User: How can a nanobody grip a site on human CHCHD7 where charged arginines lie among aromatic and aliphatic side chains?

The target is: MPSVTQRLRDPDINPCLSESDASTRCLDENNYDRERCSTYFLRYKNCRRFWNSIVMQRRKNGVKPFMPTAAERDEILRAVGNMPY

The starting nanobody is: EVQLVESGGGLVQPGRSLTLSCAASGFTFSSYYMGWYRQAPGKQRELVALISSGSTLYADSVKGRFTISRDNAKNSIYLQMNSLRPEDTALYYCAKPEYDWSHFSEMGMDYWGQGTQVTVSS

Structure prediction before any mutation:
């Protein structure tokens, strides 16, 4: 099994790394004023919600891996047309 | 309905030990990784430990002193806190992410318990 550190930063298994990083950067740049960063927190939450909908569809259809890889997620986002988060 | 209920807090002297428990209900417990967080007065909530089915992660400030564990049969996680210091004084929270595919993220927890108070003082 990959290490905990590898799993936290592996883009093939964690779809919302850049959104999580953007939230952390916002806090760092704004003296941890959470109200100034609410848009980033919401984007991170919406990112996870969107990919959950895809995971649930793939589980129902038996398509593995259930979490699409980074390359597959790029294809899915292109097919949607507008950024869903 | 997701419920997370912490217990086991108390007042202890420095150098002593405590075990915290978190009883979980309302979801398929074994599918999720979970964590302990703490918040001292006037400070931001910080990660203490995370646990998945096969992995753990600890904040540097507690590594070697605290051990997170889980019992899927009891739908519970635990925090064994040894060599307690006054700076460990905080309200301790159990937390879970919304989705079972989520990987460890300090910012990724969506459900929180009410907390259990740990006070380490002479």
């Amino acid at each position: 099994m990959p290490s905990v550190t590898q799993r936290l930063r592996d883009p093939d298994i964690n779809p919302c790394l850049s959104e999580s990083d953007a939230s952390t950067r916002c806090l760092d740049e704004n003296n941890y004023d959470r109200e100034r960063c609410s848009t980033y927190f919401l984007r991170y939450k919406n990112c996870r919600r969107f990919w959950n909908s895809i995971v649930m569809q793939r589980r129902k259809n038996g398509v593995k891996p259930f979490m699409p890889t980074a390359a597959e997620r790029d294809e899915i986002l292109r097919a949607v047309g507008n950024m869903p988060y | 309905e997701v419920q997370l209920v912490e217990s086991g807090g108390g007042l202890v002297q420095p150098g002593r030990s405590l075990t915290l428990s978190c009883a979980a209900s309302g979801f398929t417990f074994s599918s999720y990784y979970m964590g302990w967080y703490r918040q001292a007065p006037g400070k931001q909530r910080e990660l203490v430990a995370l646990i998945s089915s096969g992995s753990t992660l600890y904040a540097d400030s507690v590594k070697g002193r605290f051990t997170i564990s889980r019992d899927n049969a009891k739908n519970s996680i635990y925090l064994q806190m040894n060599s307690l210091r006054p700076e460990d004084t905080a309200l301790y929270y159990c937390a879970k992410p919304e989705y079972d595919w989520s990987h460890f993220s300090e910012m990724g927890m969506d459900y929180w318990g009410q907390g259990t108070q740990v006070t380490v003082s002479s």

Model: It has to cover nonpolar surface while leaving polar groups with a partner or access to water. All structures and changes in binding here are predictions, not measurements. Numbering is sequential along each chain and follows no antibody scheme. Each design is compared with the reference, the best design so far.

User: What do Ser55Trp in CDR2 and Met107Ala in CDR3 do together?

Model: They are expected to leave affinity about the same, so the start remains the reference. Trp55 keeps serine's contact with target Val4 and adds Leu8, while Ala107, like methionine, lies against target Phe41 and Tyr44. Elsewhere, binder His103 gains a hydrogen bond to target Ser20, and binder Trp101 loses target Val55. Gains and losses may cancel.

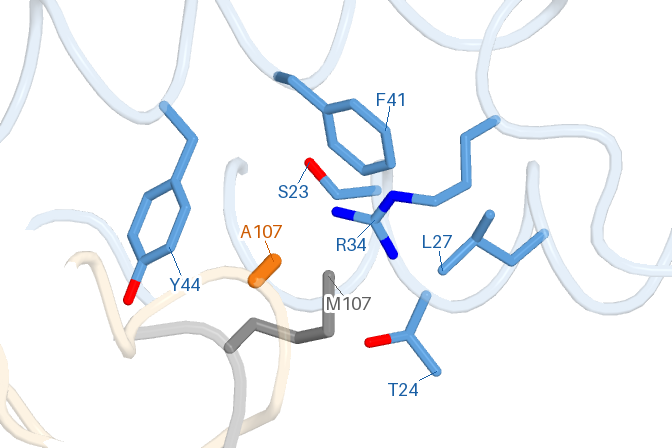
Met107Ala is shown near target Phe41 and Tyr44, with the old side chain gray, the new one orange and target residues blue. Only one of the repeated predictions is pictured each time, with dashes for its possible hydrogen bonds; only those that persist from model to model count as bonds in the text.

User: What about Trp101Asn with Met107Leu, both in CDR3?

Model: This design is predicted to bind far worse. In the reference, Trp101 touches target Pro15, Arg48, Trp51, Asn52, Val55 and Met67, and hydrogen-bonds to Asn52. The mutant cannot be placed reliably, so its contacts are unknown. Losing the broad indole ring is a plausible cause, though the pair does not isolate it.

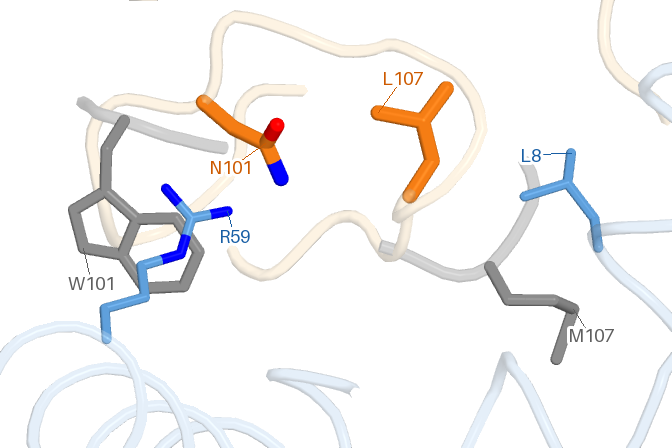
Trp101Asn and Met107Leu are shown with target Leu8 and Arg59, the old binder overlaid on the new pose.

User: And Phe104Ile with Ser105Phe, further along that loop?

Model: The pair is computed to be strongly unfavorable. It removes a ring resting on target Leu8 and a hydroxyl bonded to target Tyr44. No dependable model of the new complex emerges, and neither mutation can be blamed alone.

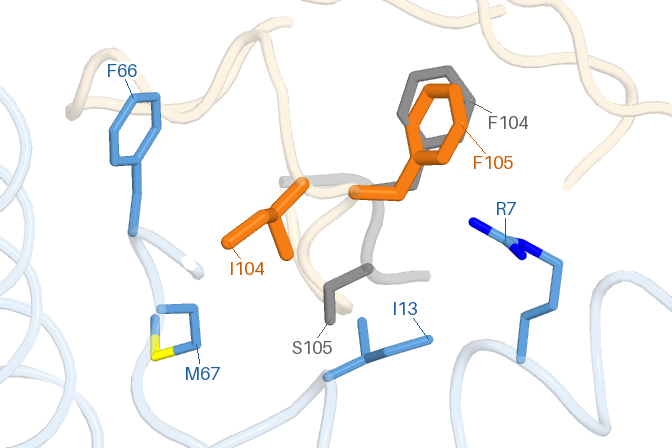
Phe104Ile and Ser105Phe are shown with target Arg7, Ile13, Phe66 and Met67, the old binder overlaid on the new pose.

User: How does His103Tyr with Met107Leu fare in CDR3?

Model: It is expected to enhance affinity, and this design becomes the reference. His103 only grazes target Leu8 and Asn14, whereas Tyr103 settles against Leu8. Leu107 keeps methionine's contacts with target Phe41 and Tyr44 and adds Ser23, Thr24 and Leu27. Branched leucine may fit this helical surface more closely, but the credit belongs to the pair.

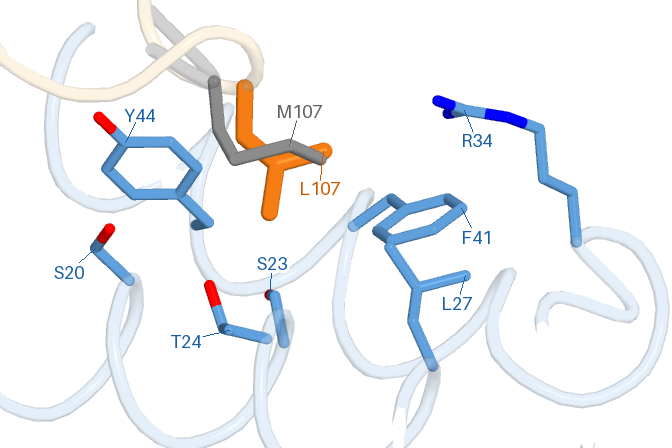
Met107Leu is shown among target Ser23, Thr24, Leu27, Phe41 and Tyr44.

User: What follows from Tyr99Trp, early in CDR3?

Model: Predicted binding is far worse. Trp99 retains tyrosine's contacts with target Arg48, Arg49 and Asn52 and adds a hydrogen bond to Asn52. However, binder Trp101 loses its own bond to Asn52 and its contact with target Trp51. The larger ring seems to gain at its neighbor's expense.

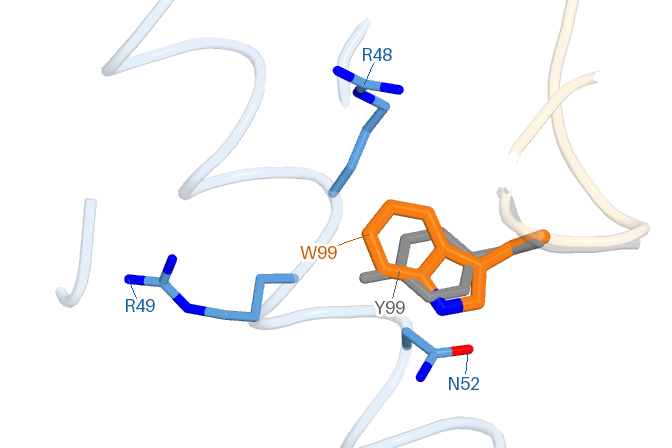
Tyr99Trp is shown beside target Arg48, Arg49 and Asn52.

User: Back in CDR2, what does Ser55Leu do?

Model: It is computed to be roughly neutral and is not kept. Serine hardly reaches target Val4, while leucine lies against Val4 and Arg7. Binder Tyr103 meanwhile loses target Leu8, which may offset the added contact.

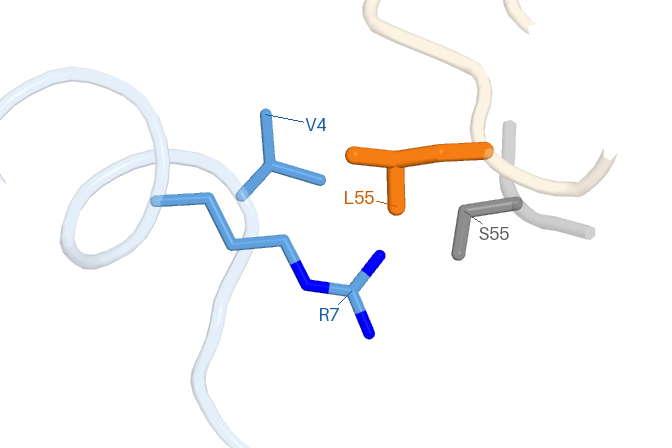
Ser55Leu is shown with target Val4 and Arg7.

User: What about Ser105Glu in CDR3?

Model: Expected affinity is essentially unchanged, so the reference stands. Ser105 only brushes target Ser20 in this reference. Glutamate hydrogen-bonds to Ser20 but brings its negative charge near target Asp21, and repulsion may cancel the benefit.

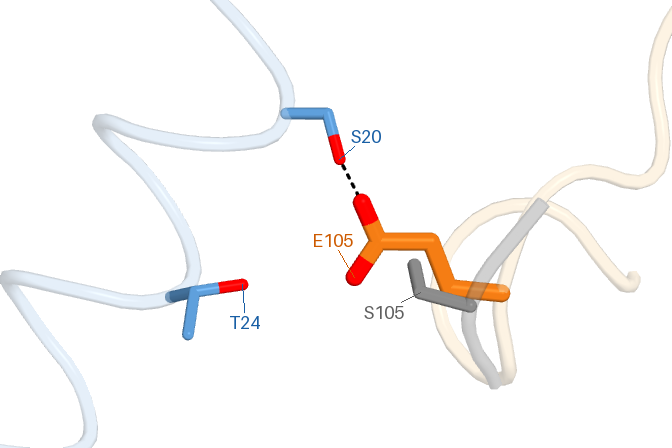
Ser105Glu is shown with target Ser20 and Thr24.

User: And Ser105Asp?

Model: This design is predicted to bind better and becomes the reference. Asp105 hydrogen-bonds to both target Ser20 and Tyr44, and rests against Tyr44. Being one methylene shorter than glutamate apparently lets it reach both hydroxyls without crowding target Asp21.

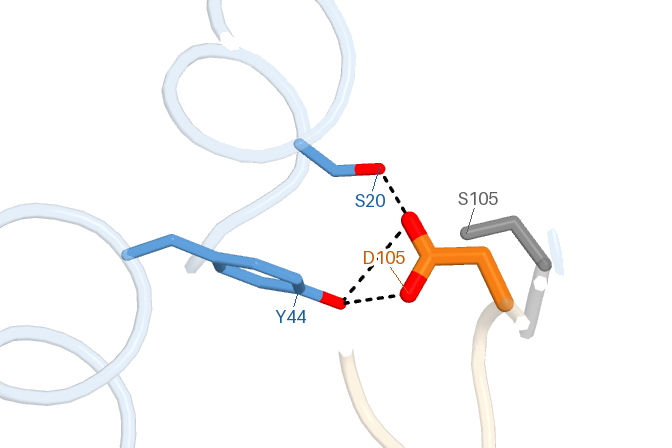
Ser105Asp is shown with target Ser20 and Tyr44.

User: How does Ser102Gln, also in CDR3, compare?

Model: It is computed to be probably unfavorable, so serine stays. Glutamine leans on target Arg48, which serine scarcely meets, but binder Phe104 loses target Asn14 and binder Leu107 loses target Phe41. Accommodating the longer side chain may loosen the rest of the loop.

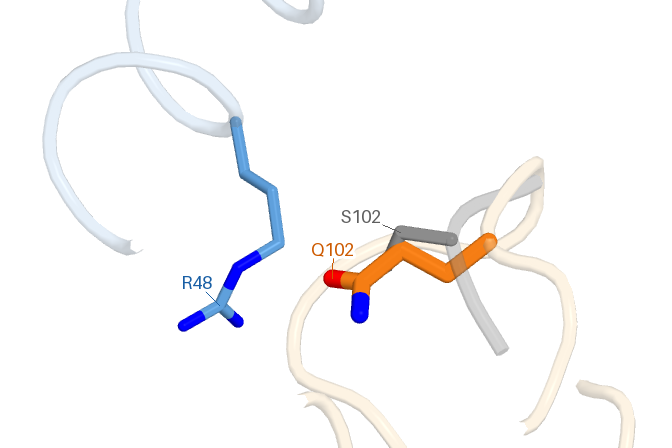
Ser102Gln is shown beside target Arg48.

User: What happens with Phe104Ser?

Model: Binding is predicted to stay about the same, and Phe104 is retained. Its ring covers target Ile13, Asn14 and Pro15 in the reference, whereas serine merely skims Leu8 and Tyr44. Binder Asp105 also loses its hold on Tyr44. New hydrogen bonds from binder Ser52 and Ser55 to target Arg7 may compensate.

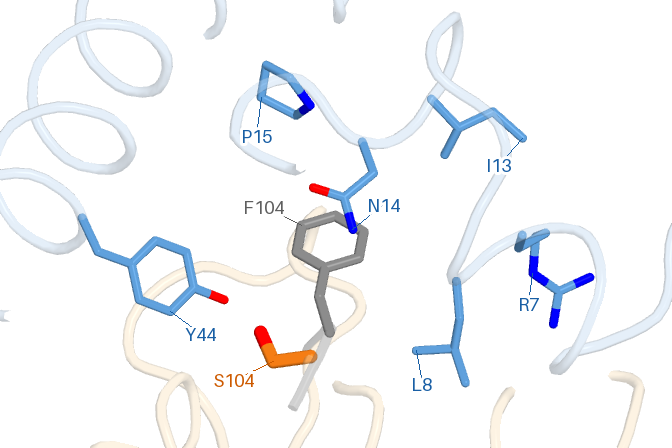
Phe104Ser is shown with target Arg7, Leu8, Ile13, Asn14, Pro15 and Tyr44.

User: And Gly108Tyr, late in CDR3?

Model: It is expected to reduce affinity greatly. Gly108 makes a backbone hydrogen bond to target Arg48. Tyrosine instead bonds to target Ser23 and presses on Ser23, Phe41 and Tyr44, surface that binder Leu107 already uses. The nanobody shifts, with Leu107 losing Ser23 and binder Asp105 no longer resting on Tyr44, which suggests there is little room for a ring.

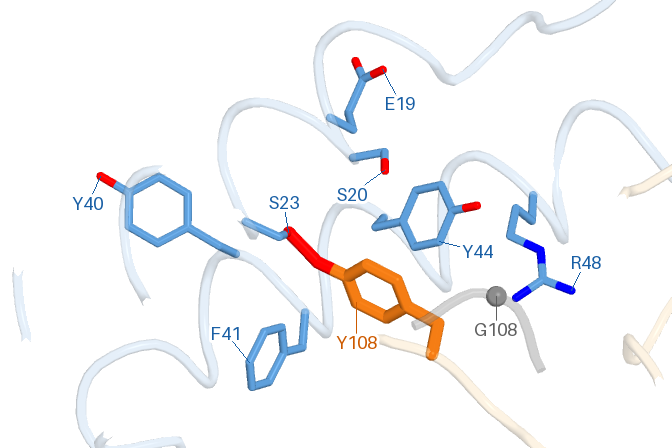
Gly108Tyr is shown among target Ser23, Phe41, Tyr44 and Arg48.

User: What does Ser102Asp do?

Model: The mutation is computed to be favorable and joins the reference. Serine's glancing contact with target Arg48 gives way to close packing and a salt bridge. Since neutral glutamine also reaches Arg48 without benefit, the negative charge, perhaps helped by the shorter side chain, is the likely reason.

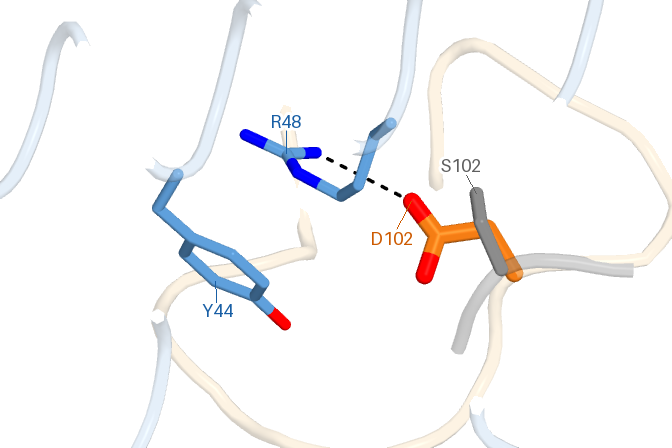
Ser102Asp is shown with target Tyr44 and Arg48.

User: What about Phe104Tyr?

Model: The design is predicted to bind worse. Tyrosine keeps the contacts with target Ile13, Asn14 and Pro15 and hydrogen-bonds to the Ile13 backbone, but lacks phenylalanine's contact with Leu8. The new bond may not repay the cost of stripping water from the hydroxyl. Given that serine is tolerated in an earlier reference, the contacts do not fully explain this result.

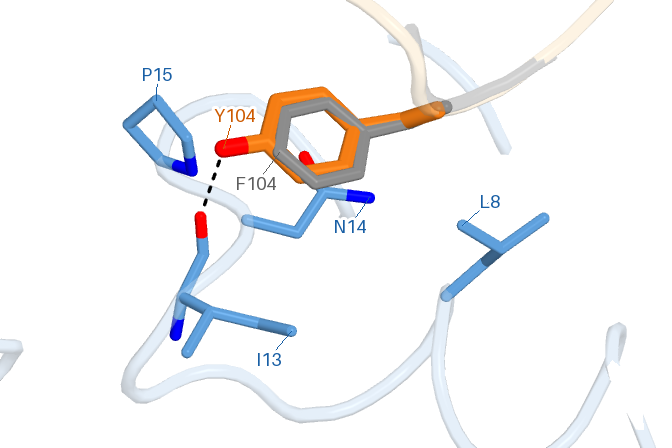
Phe104Tyr is shown with target Leu8, Ile13, Asn14 and Pro15.

User: And Trp101Leu?

Model: A large reduction in affinity is expected. Of tryptophan's wide set of target partners, leucine keeps only Arg48, and the hydrogen bond to Asn52 disappears. The nanobody changes position, binder Asp102 loses its salt bridge, and binder Phe104 leaves target Leu8 and Ile13. Hydrophobicity alone seems insufficient, with the indole apparently anchoring the surrounding loop.

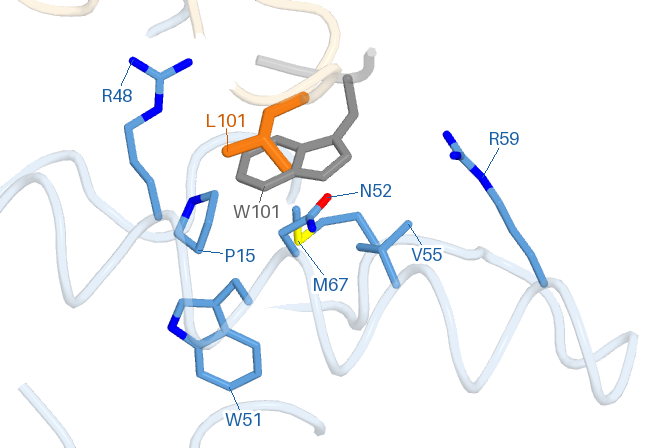
Trp101Leu is shown among target Pro15, Arg48, Trp51, Asn52, Val55 and Met67.

User: Which design is best overall?

Model: The one carrying Ser102Asp, His103Tyr, Ser105Asp and Met107Leu. It is predicted to bind far better than the start, with a confidently modelled interface.

Its sequence is: EVQLVESGGGLVQPGRSLTLSCAASGFTFSSYYMGWYRQAPGKQRELVALISSGSTLYADSVKGRFTISRDNAKNSIYLQMNSLRPEDTALYYCAKPEYDWDYFDELGMDYWGQGTQVTVSS

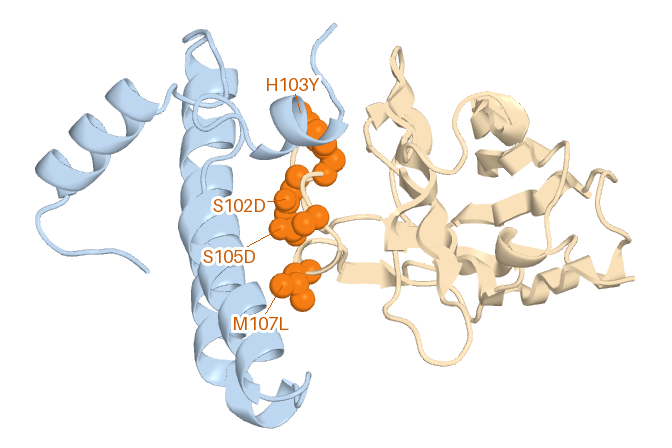
The whole final complex is shown with the target pale blue, the binder pale orange and side chains that differ from the start as orange spheres.

User: So what does this target want from a binder?

Model: The predictions favor an interface carried by CDR3, with tryptophan at 101 spanning the patch around target Trp51 and Asn52. They favor short acidic side chains where partners lie ready: binder Asp102 joins Asp110 at target Arg48, and binder Asp105 meets target Ser20 and Tyr44. Binder Asp100 pairs with target Arg59, though neither it nor Asp110 is varied. Binder Tyr103 and Leu107, favored as a pair, cover target Leu8 and the helical surface around Phe41. At binder position 104, phenylalanine is preferred to tyrosine, although serine is tolerated.

The predictions argue against shrinking binder Trp101, enlarging Tyr99 to tryptophan or replacing Gly108 with a bulky ring, and show no clear gain from bulk at 55. A new contact appears to help mainly when the existing ones survive it.